Minibinder design against the bacterial ATP synthase epsilon chain

This site on the bacterial ATP synthase epsilon chain posed a problem of mixed chemistry. Its strands and loops presented aromatic and aliphatic side chains alongside charged ones, while its helices offered lysines and arginine. A binder had to cover the nonpolar surface while leaving the charges with partners or water.

Target sequence: MSDQLNLEVVTPHRTVLIEDVDSVTLPGIEGELGILPEHIPLLTTLDTGIMSYSYSGKKQTIAVHWGYAQVEGNSVRVLAELAETATEIDLQRAKEAETKAKENLVSGSPETDWKAEENRQKKYESKLKRSIVRQAVAQSH

Starting design, an 81-residue minibinder: SNALYAMLLPMFYILAERYEELGKLMIEDPEKSKKVKKLLKEVKKLLKKAKKVGDKDPEKFKKILAEIVDKAQEIEEIDDD

Here is the predicted structure of the unmutated complex.
């Protein structure tokens, strides 16, 4: 009986992390998912958000953007388009991205096409969410 | 190996969906719009190339996916300027 998960976080460019951890929390597209050892098999897409893992009572976070998680046995495999640790994030650029996204959402758009306006709103809402996630991870350690 | 390909395959489908979403970007600047359209064409070609490679060359499959990620990020950077 295993007390730990083998967590592997990768992007197409690199392996971000391979660690034996006590627990994993994933930003699933339908909500936060908590994974403990001996979890049932699971395949899910991930939303832009904070994933976290606990090791020896310490919590670590990773900013993920557009990803996928596979849970099988005691293996958790996260494949993300972007995955960033706290030290990899430029906090000032993330703050500037937040300000820019808010300005674009508040100012509105003179769009005459409702689908074009919907797509513009989705774009800046996504950028806003990502910027907030990146700031939270950067400030967590 | 088949393990590497199996790990990367979900990312191929994620990036194909990403391509469709990036195609919905509205860009008012004609020069930026032209650059984005060119990059989208390149992403489309890379998706087709990755599909053709498949499990025959997992390292090449990985490299193509990484290239798609780079171009998707470039599109977003152009849009942010």

All structures and binding outcomes here were predicted from modelled interfaces, and none was measured.

In the starting model, binder helix 1 lay across target W66, Y68 and the strand running from R77 to E81. Helix 3 ran from the target's P12–H13 loop to its helical lysines. Each mutant was made from, and compared with, the best design at that point, called the parent.

1. The L65M swap was predicted to bind about as well as the parent. Binder L65, in helix 3, rested against target P12, and methionine kept that contact. The proline ring apparently accepted either a branched or a linear nonpolar neighbour of this size. The swap was not carried forward.

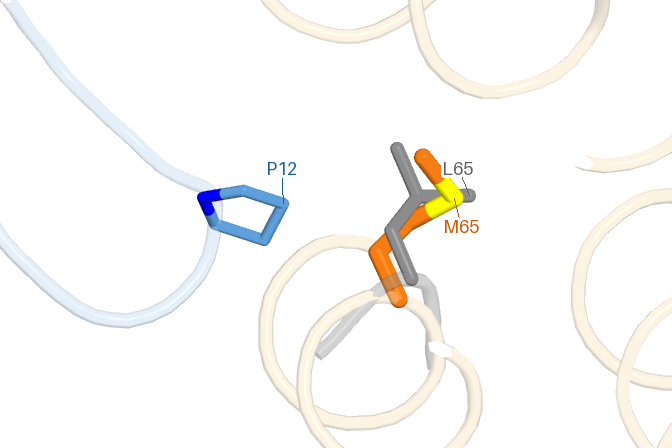
L65M beside target P12, with the old side chain in gray, the new one in orange and the target in blue. These views use one predicted model apiece and draw its polar contacts as dashes; only those that persist from model to model count as bonds in the text.

2. Once P10E was in the sequence, predicted affinity was essentially unchanged. Glutamate lay against target Y68, as the helix 1 proline had. Binder M7 gained contact with target V78 and L79, and binder V69 with target H13, while binder R18 lost its packing against target E81. These shifts may have offset one another, and the parent was retained.

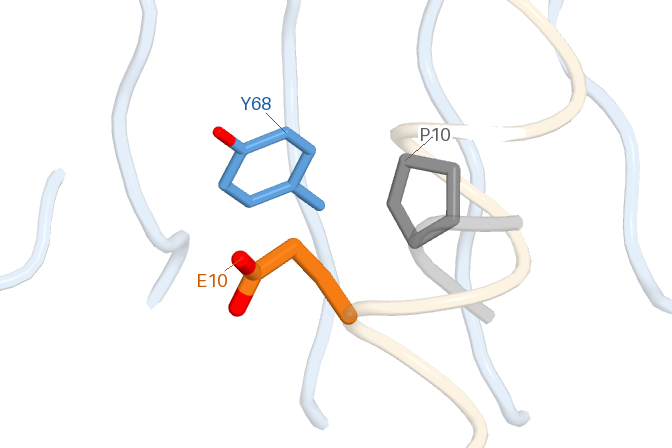
P10E beside target Y68.

3. Mutant V69K gave a large loss of predicted affinity. Binder V69, in helix 3, had packed against target E81, so a lysine might have offered a salt bridge, but the mutant could not be placed reliably on the target. One inference was that the position was too enclosed for a long side chain whose charge needs water. Valine stayed.

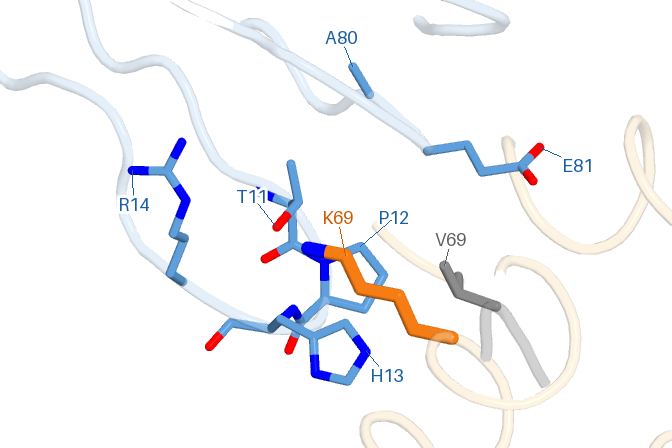
V69K laid onto the parent's pose, among target T11, P12, H13, R14, A80 and E81.

4. The M11V mutant showed poorer predicted binding. From helix 1, binder M11 had stretched across target L79, A80 and E81. No dependable model of the mutant complex emerged, but valine is shorter and less favorable in a helix, so it probably could not cover that strand as methionine did. The swap was dropped.

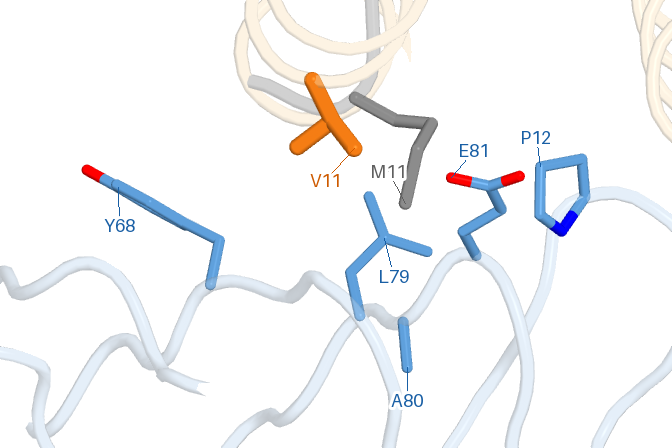
M11V laid onto the parent's pose, with target P12, Y68, L79, A80 and E81.

5. The A66Q mutant showed sharply reduced binding to the target in the prediction. Binder A66, in helix 3, had sat against target P12 and H13, with a backbone hydrogen bond to H13. Such a close approach plausibly left no room for glutamine, although the mutant's placement was too uncertain to confirm a clash. Alanine was kept.

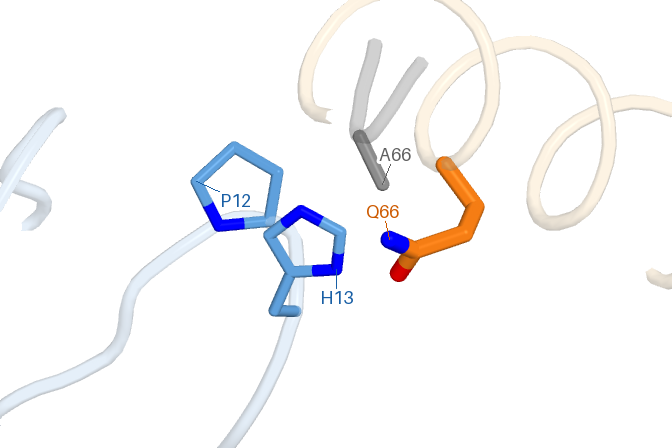
A66Q laid onto the parent's pose, beside target P12 and H13.

6. For the D79Q mutant, the computed strength of binding shrank. Binder D79, near the end of helix 3, had lain against target K123 and formed a salt bridge with it. Glutamine can hydrogen-bond but carries no charge, so losing the ion pair was the likely cost, though there was no trustworthy bound structure to check. The starting design remained the parent.

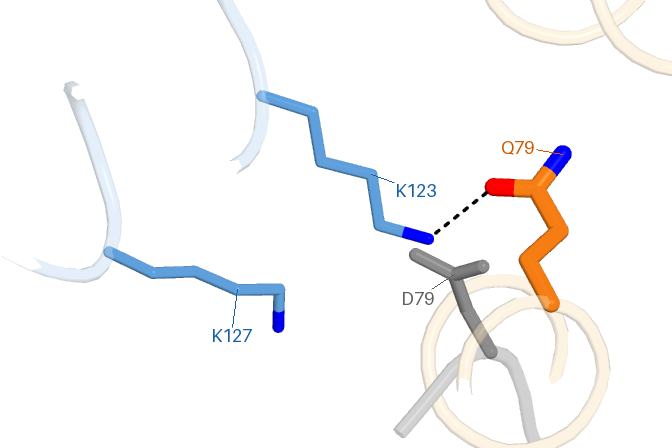
D79Q with target K123 and K127.

7. The L8W swap was predicted to bind far more tightly than the parent. Binder L8, in helix 1, had only grazed target L79, whereas tryptophan spread over target V10, T11, P12 and L79. Nearby, binder M7 picked up target L79, and binder M11 traded L79 for target Y68. The broad indole ring appeared to cover a largely nonpolar patch that leucine had left open. This mutant became the parent.

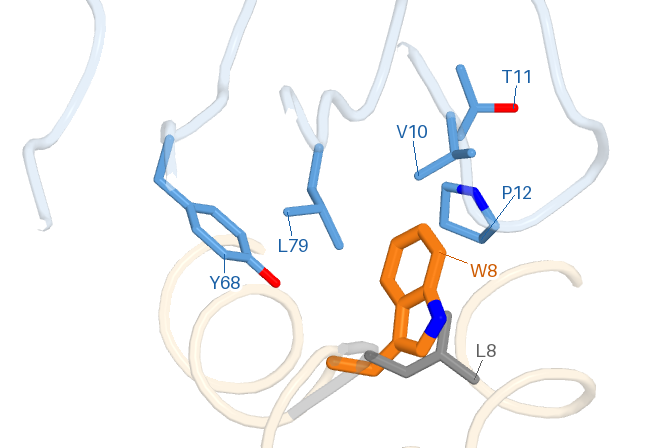
L8W among target V10, T11, P12, Y68 and L79.

8. With M7Y in the sequence, predicted affinity stayed about level. Tyrosine kept the helix 1 methionine's contacts with target R77 and L79, reached target E8 and V10, and hydrogen-bonded to E8, but the backbone hydrogen bond to target Y68 disappeared. Binder M11 moved from target Y68 and E81 to P12 and L79, and binder E17 met target W66. The interface seemed to have exchanged contacts of similar worth, and M7 stayed.

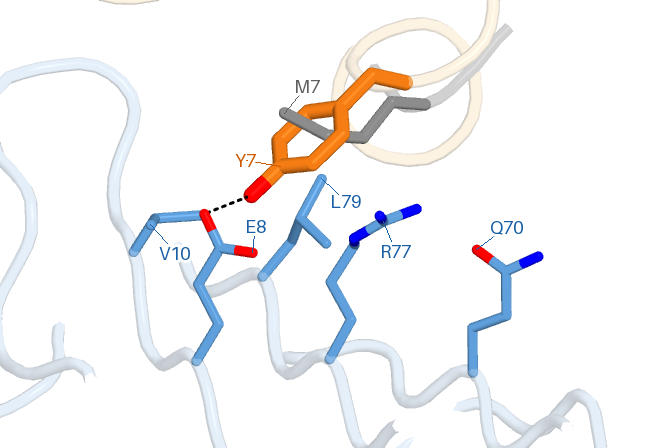
M7Y with target E8, V10, Q70, R77 and L79.

9. Mutant W8M brought a steep loss of predicted affinity. Methionine still touched target P12 and L79 but no longer reached V10 or T11. Binder I14 also lost target G67, and binder R18 lost target W66. Together with the earlier leucine, this suggested that nonpolar character alone was insufficient here and that the breadth of the ring mattered. W8 was retained.

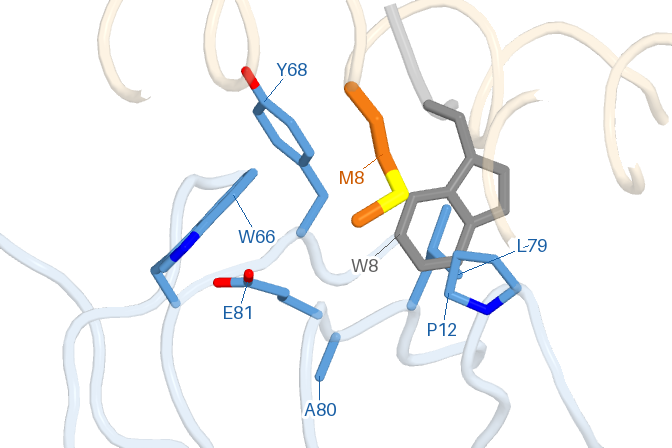
W8M, with the parent laid onto the mutant's pose, near target P12, W66, Y68, L79, A80 and E81.

10. The P10E mutant, now made on the parent carrying W8, showed much poorer predicted binding. Glutamate still met target Y68, but binder M7 lost its backbone hydrogen bond to that tyrosine, and binder M11 and I14 both came off it, with M11 gaining target L79. A swap that had been neutral in the starting design was thus costly here, perhaps because W8 seated helix 1 in a less forgiving way. Proline stayed.

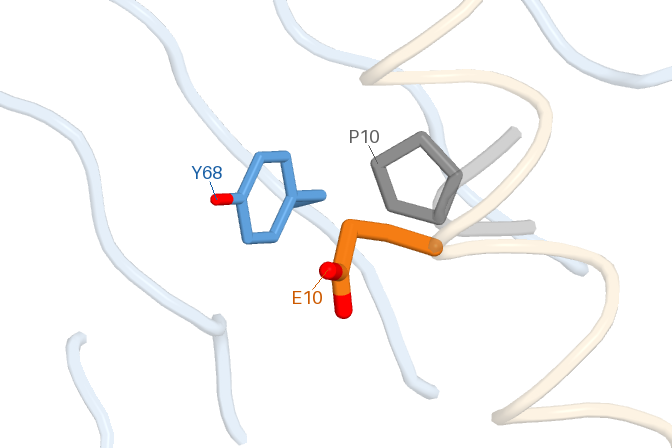
P10E in the binder carrying W8, beside target Y68.

11. The P10M mutant showed greatly reduced binding to the target in the model. Methionine, like proline, lay against target Y68. Binder M7 packed against target Y68 and Q70 but lost its backbone hydrogen bond to Y68, binder M11 shifted from Y68 to target L79, and binder K62 left target P12. Since methionine is uncharged, charge alone seemed unlikely to explain the sensitivity of this position. The swap was discarded.

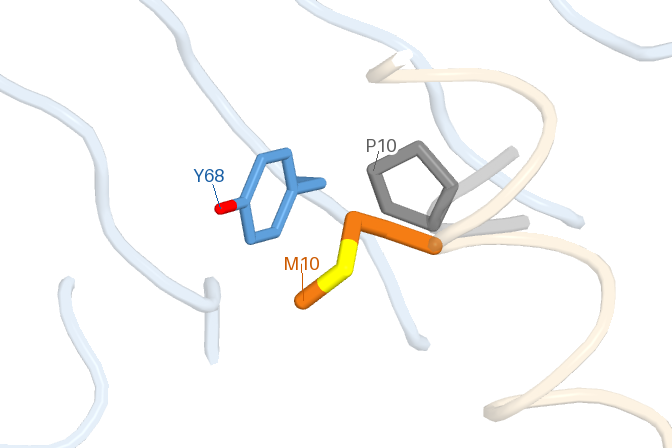
P10M beside target Y68.

12. For the P10Y mutant, the predicted strength of binding fell steeply. Tyrosine kept the contact with target Y68, which binder M7 also gained, and binder V69 reached target H13. However, binder I14 lost target G67 and Y68, and binder M11 again exchanged Y68 for target L79. Acidic, flexible nonpolar and aromatic replacements had all disturbed the contacts around Y68, suggesting that the compact proline let its neighbours settle there. The parent was unchanged.

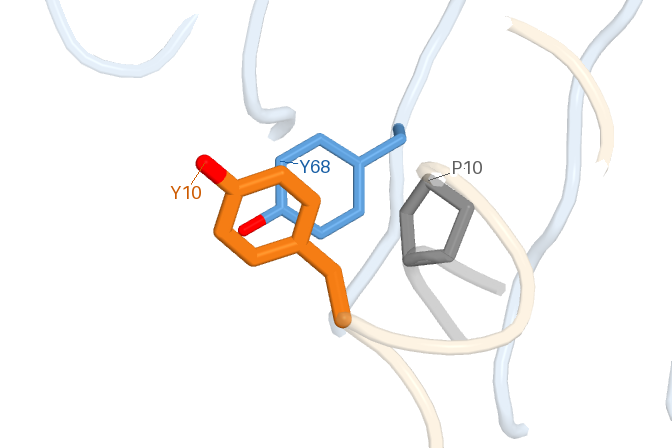
P10Y beside target Y68.

13. The R18H swap was predicted to bind more tightly than the parent. Binder R18, in helix 1, had leaned on target W66 and formed a salt bridge with target E81. Histidine kept the W66 contact and both packed against E81 and hydrogen-bonded to it. Binder M11 added target P12 and L79, and binder E17 reached W66. A compact polar ring may have allowed a closer fit that outweighed the lost salt bridge. This mutant, carrying W8 and H18, became the parent.

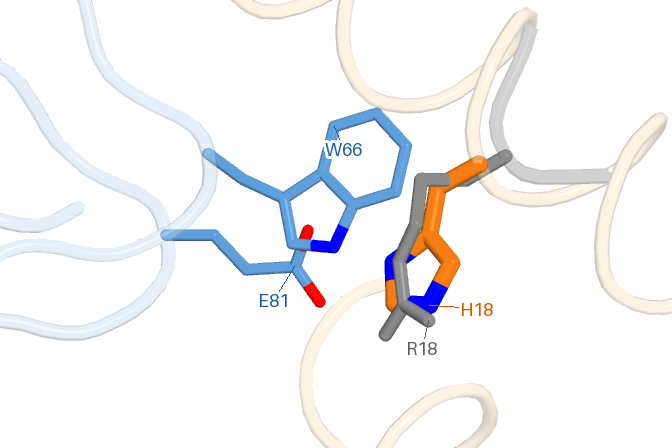
R18H with target W66 and E81.

14. Once D81H was in place, predicted affinity was about the same. The binder's last residue, D81, only brushed target K100, and histidine made similarly glancing contact with target R93 and K100. This loop position probably lay too far out for its charge or shape to matter much. The swap was not kept.

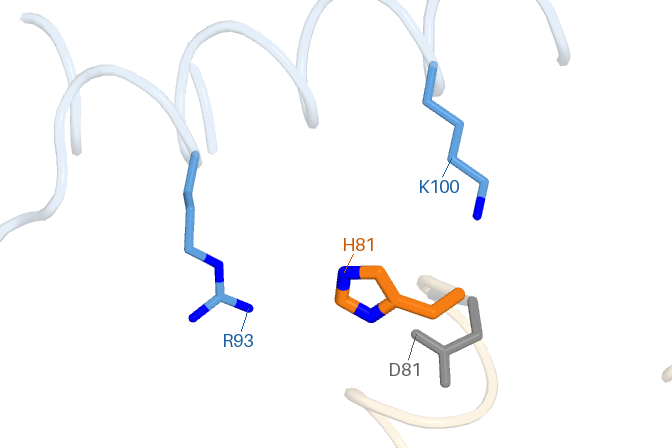
D81H near target R93 and K100.

15. Mutant K24Y gave a loss of predicted affinity. Binder K24, at the end of helix 1, lay against target N119, and tyrosine did likewise, so the contacts did not explain the decline. A flexible, charged side chain may simply have suited this polar spot better than an aromatic ring. Lysine stayed.

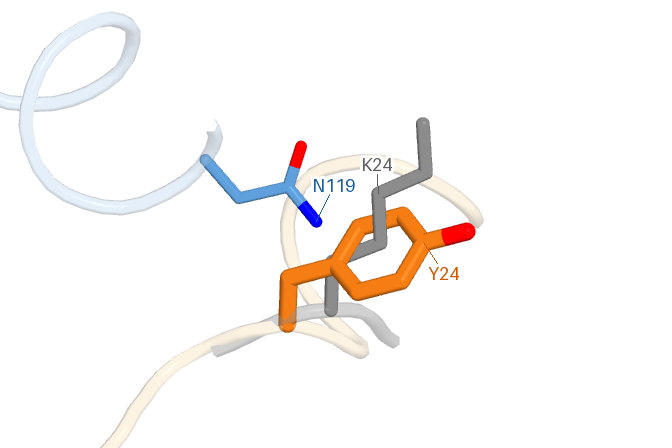
K24Y beside target N119.

16. The E17I mutant showed essentially unchanged predicted binding. Binder E17, in helix 1, touched target W66, and isoleucine preserved that contact. Making the side chain nonpolar apparently added little, perhaps because the carbon stem of glutamate already supplied what packing was available. The parent was retained.

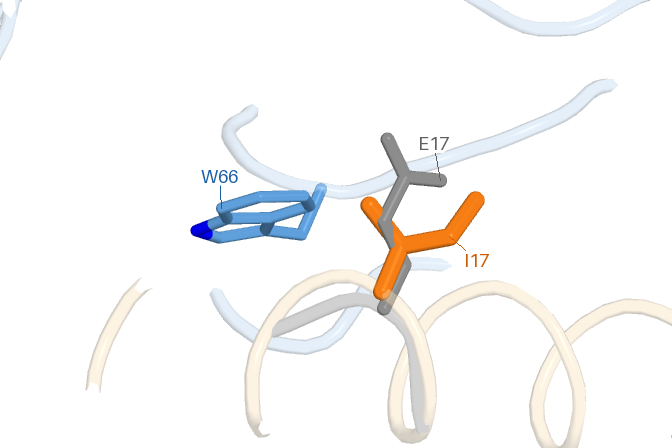
E17I beside target W66.

The best design overall was L8W+R18H. It was predicted to bind far better than the starting design, and its interface was modelled with confidence.

Final sequence: SNALYAMWLPMFYILAEHYEELGKLMIEDPEKSKKVKKLLKEVKKLLKKAKKVGDKDPEKFKKILAEIVDKAQEIEEIDDD

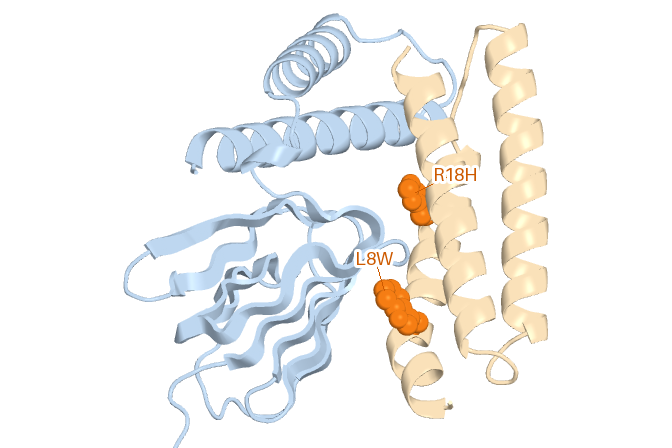
The whole final complex, with the target in pale blue, the binder in pale orange and the side chains of L8W+R18H as orange spheres.

The predictions favored a binder that covered the target's strands closely with helix 1. At binder position 8 they preferred a broad aromatic ring over target V10, T11, P12 and L79, where leucine and methionine did far worse. They favored long, flexible M11 over valine along target L79 to E81 and, once W8 was present, proline at position 10 against target Y68. Binder I14 covered target W66 to Y68 but was never varied. At binder position 18, a compact ring able to touch target W66 and hydrogen-bond to target E81 was preferred to arginine.

On helix 3, the predictions favored small A66 against the target's P12–H13 loop, compact nonpolar V69 beside target E81, and acidic D79 facing target K123 and K127. Binder E76, E77 and D80 also formed modelled salt bridges with the target's helices, though their worth was untested. Binder positions 7, 17, 65 and 81 each tolerated the one alternative tried, without gain. The changes to avoid, by these predictions, were a bulkier side chain at binder position 66, a long charged one at 69, loss of the charge at 79, tyrosine at 24, smaller side chains at 8 or 11, and replacement of P10 alongside W8.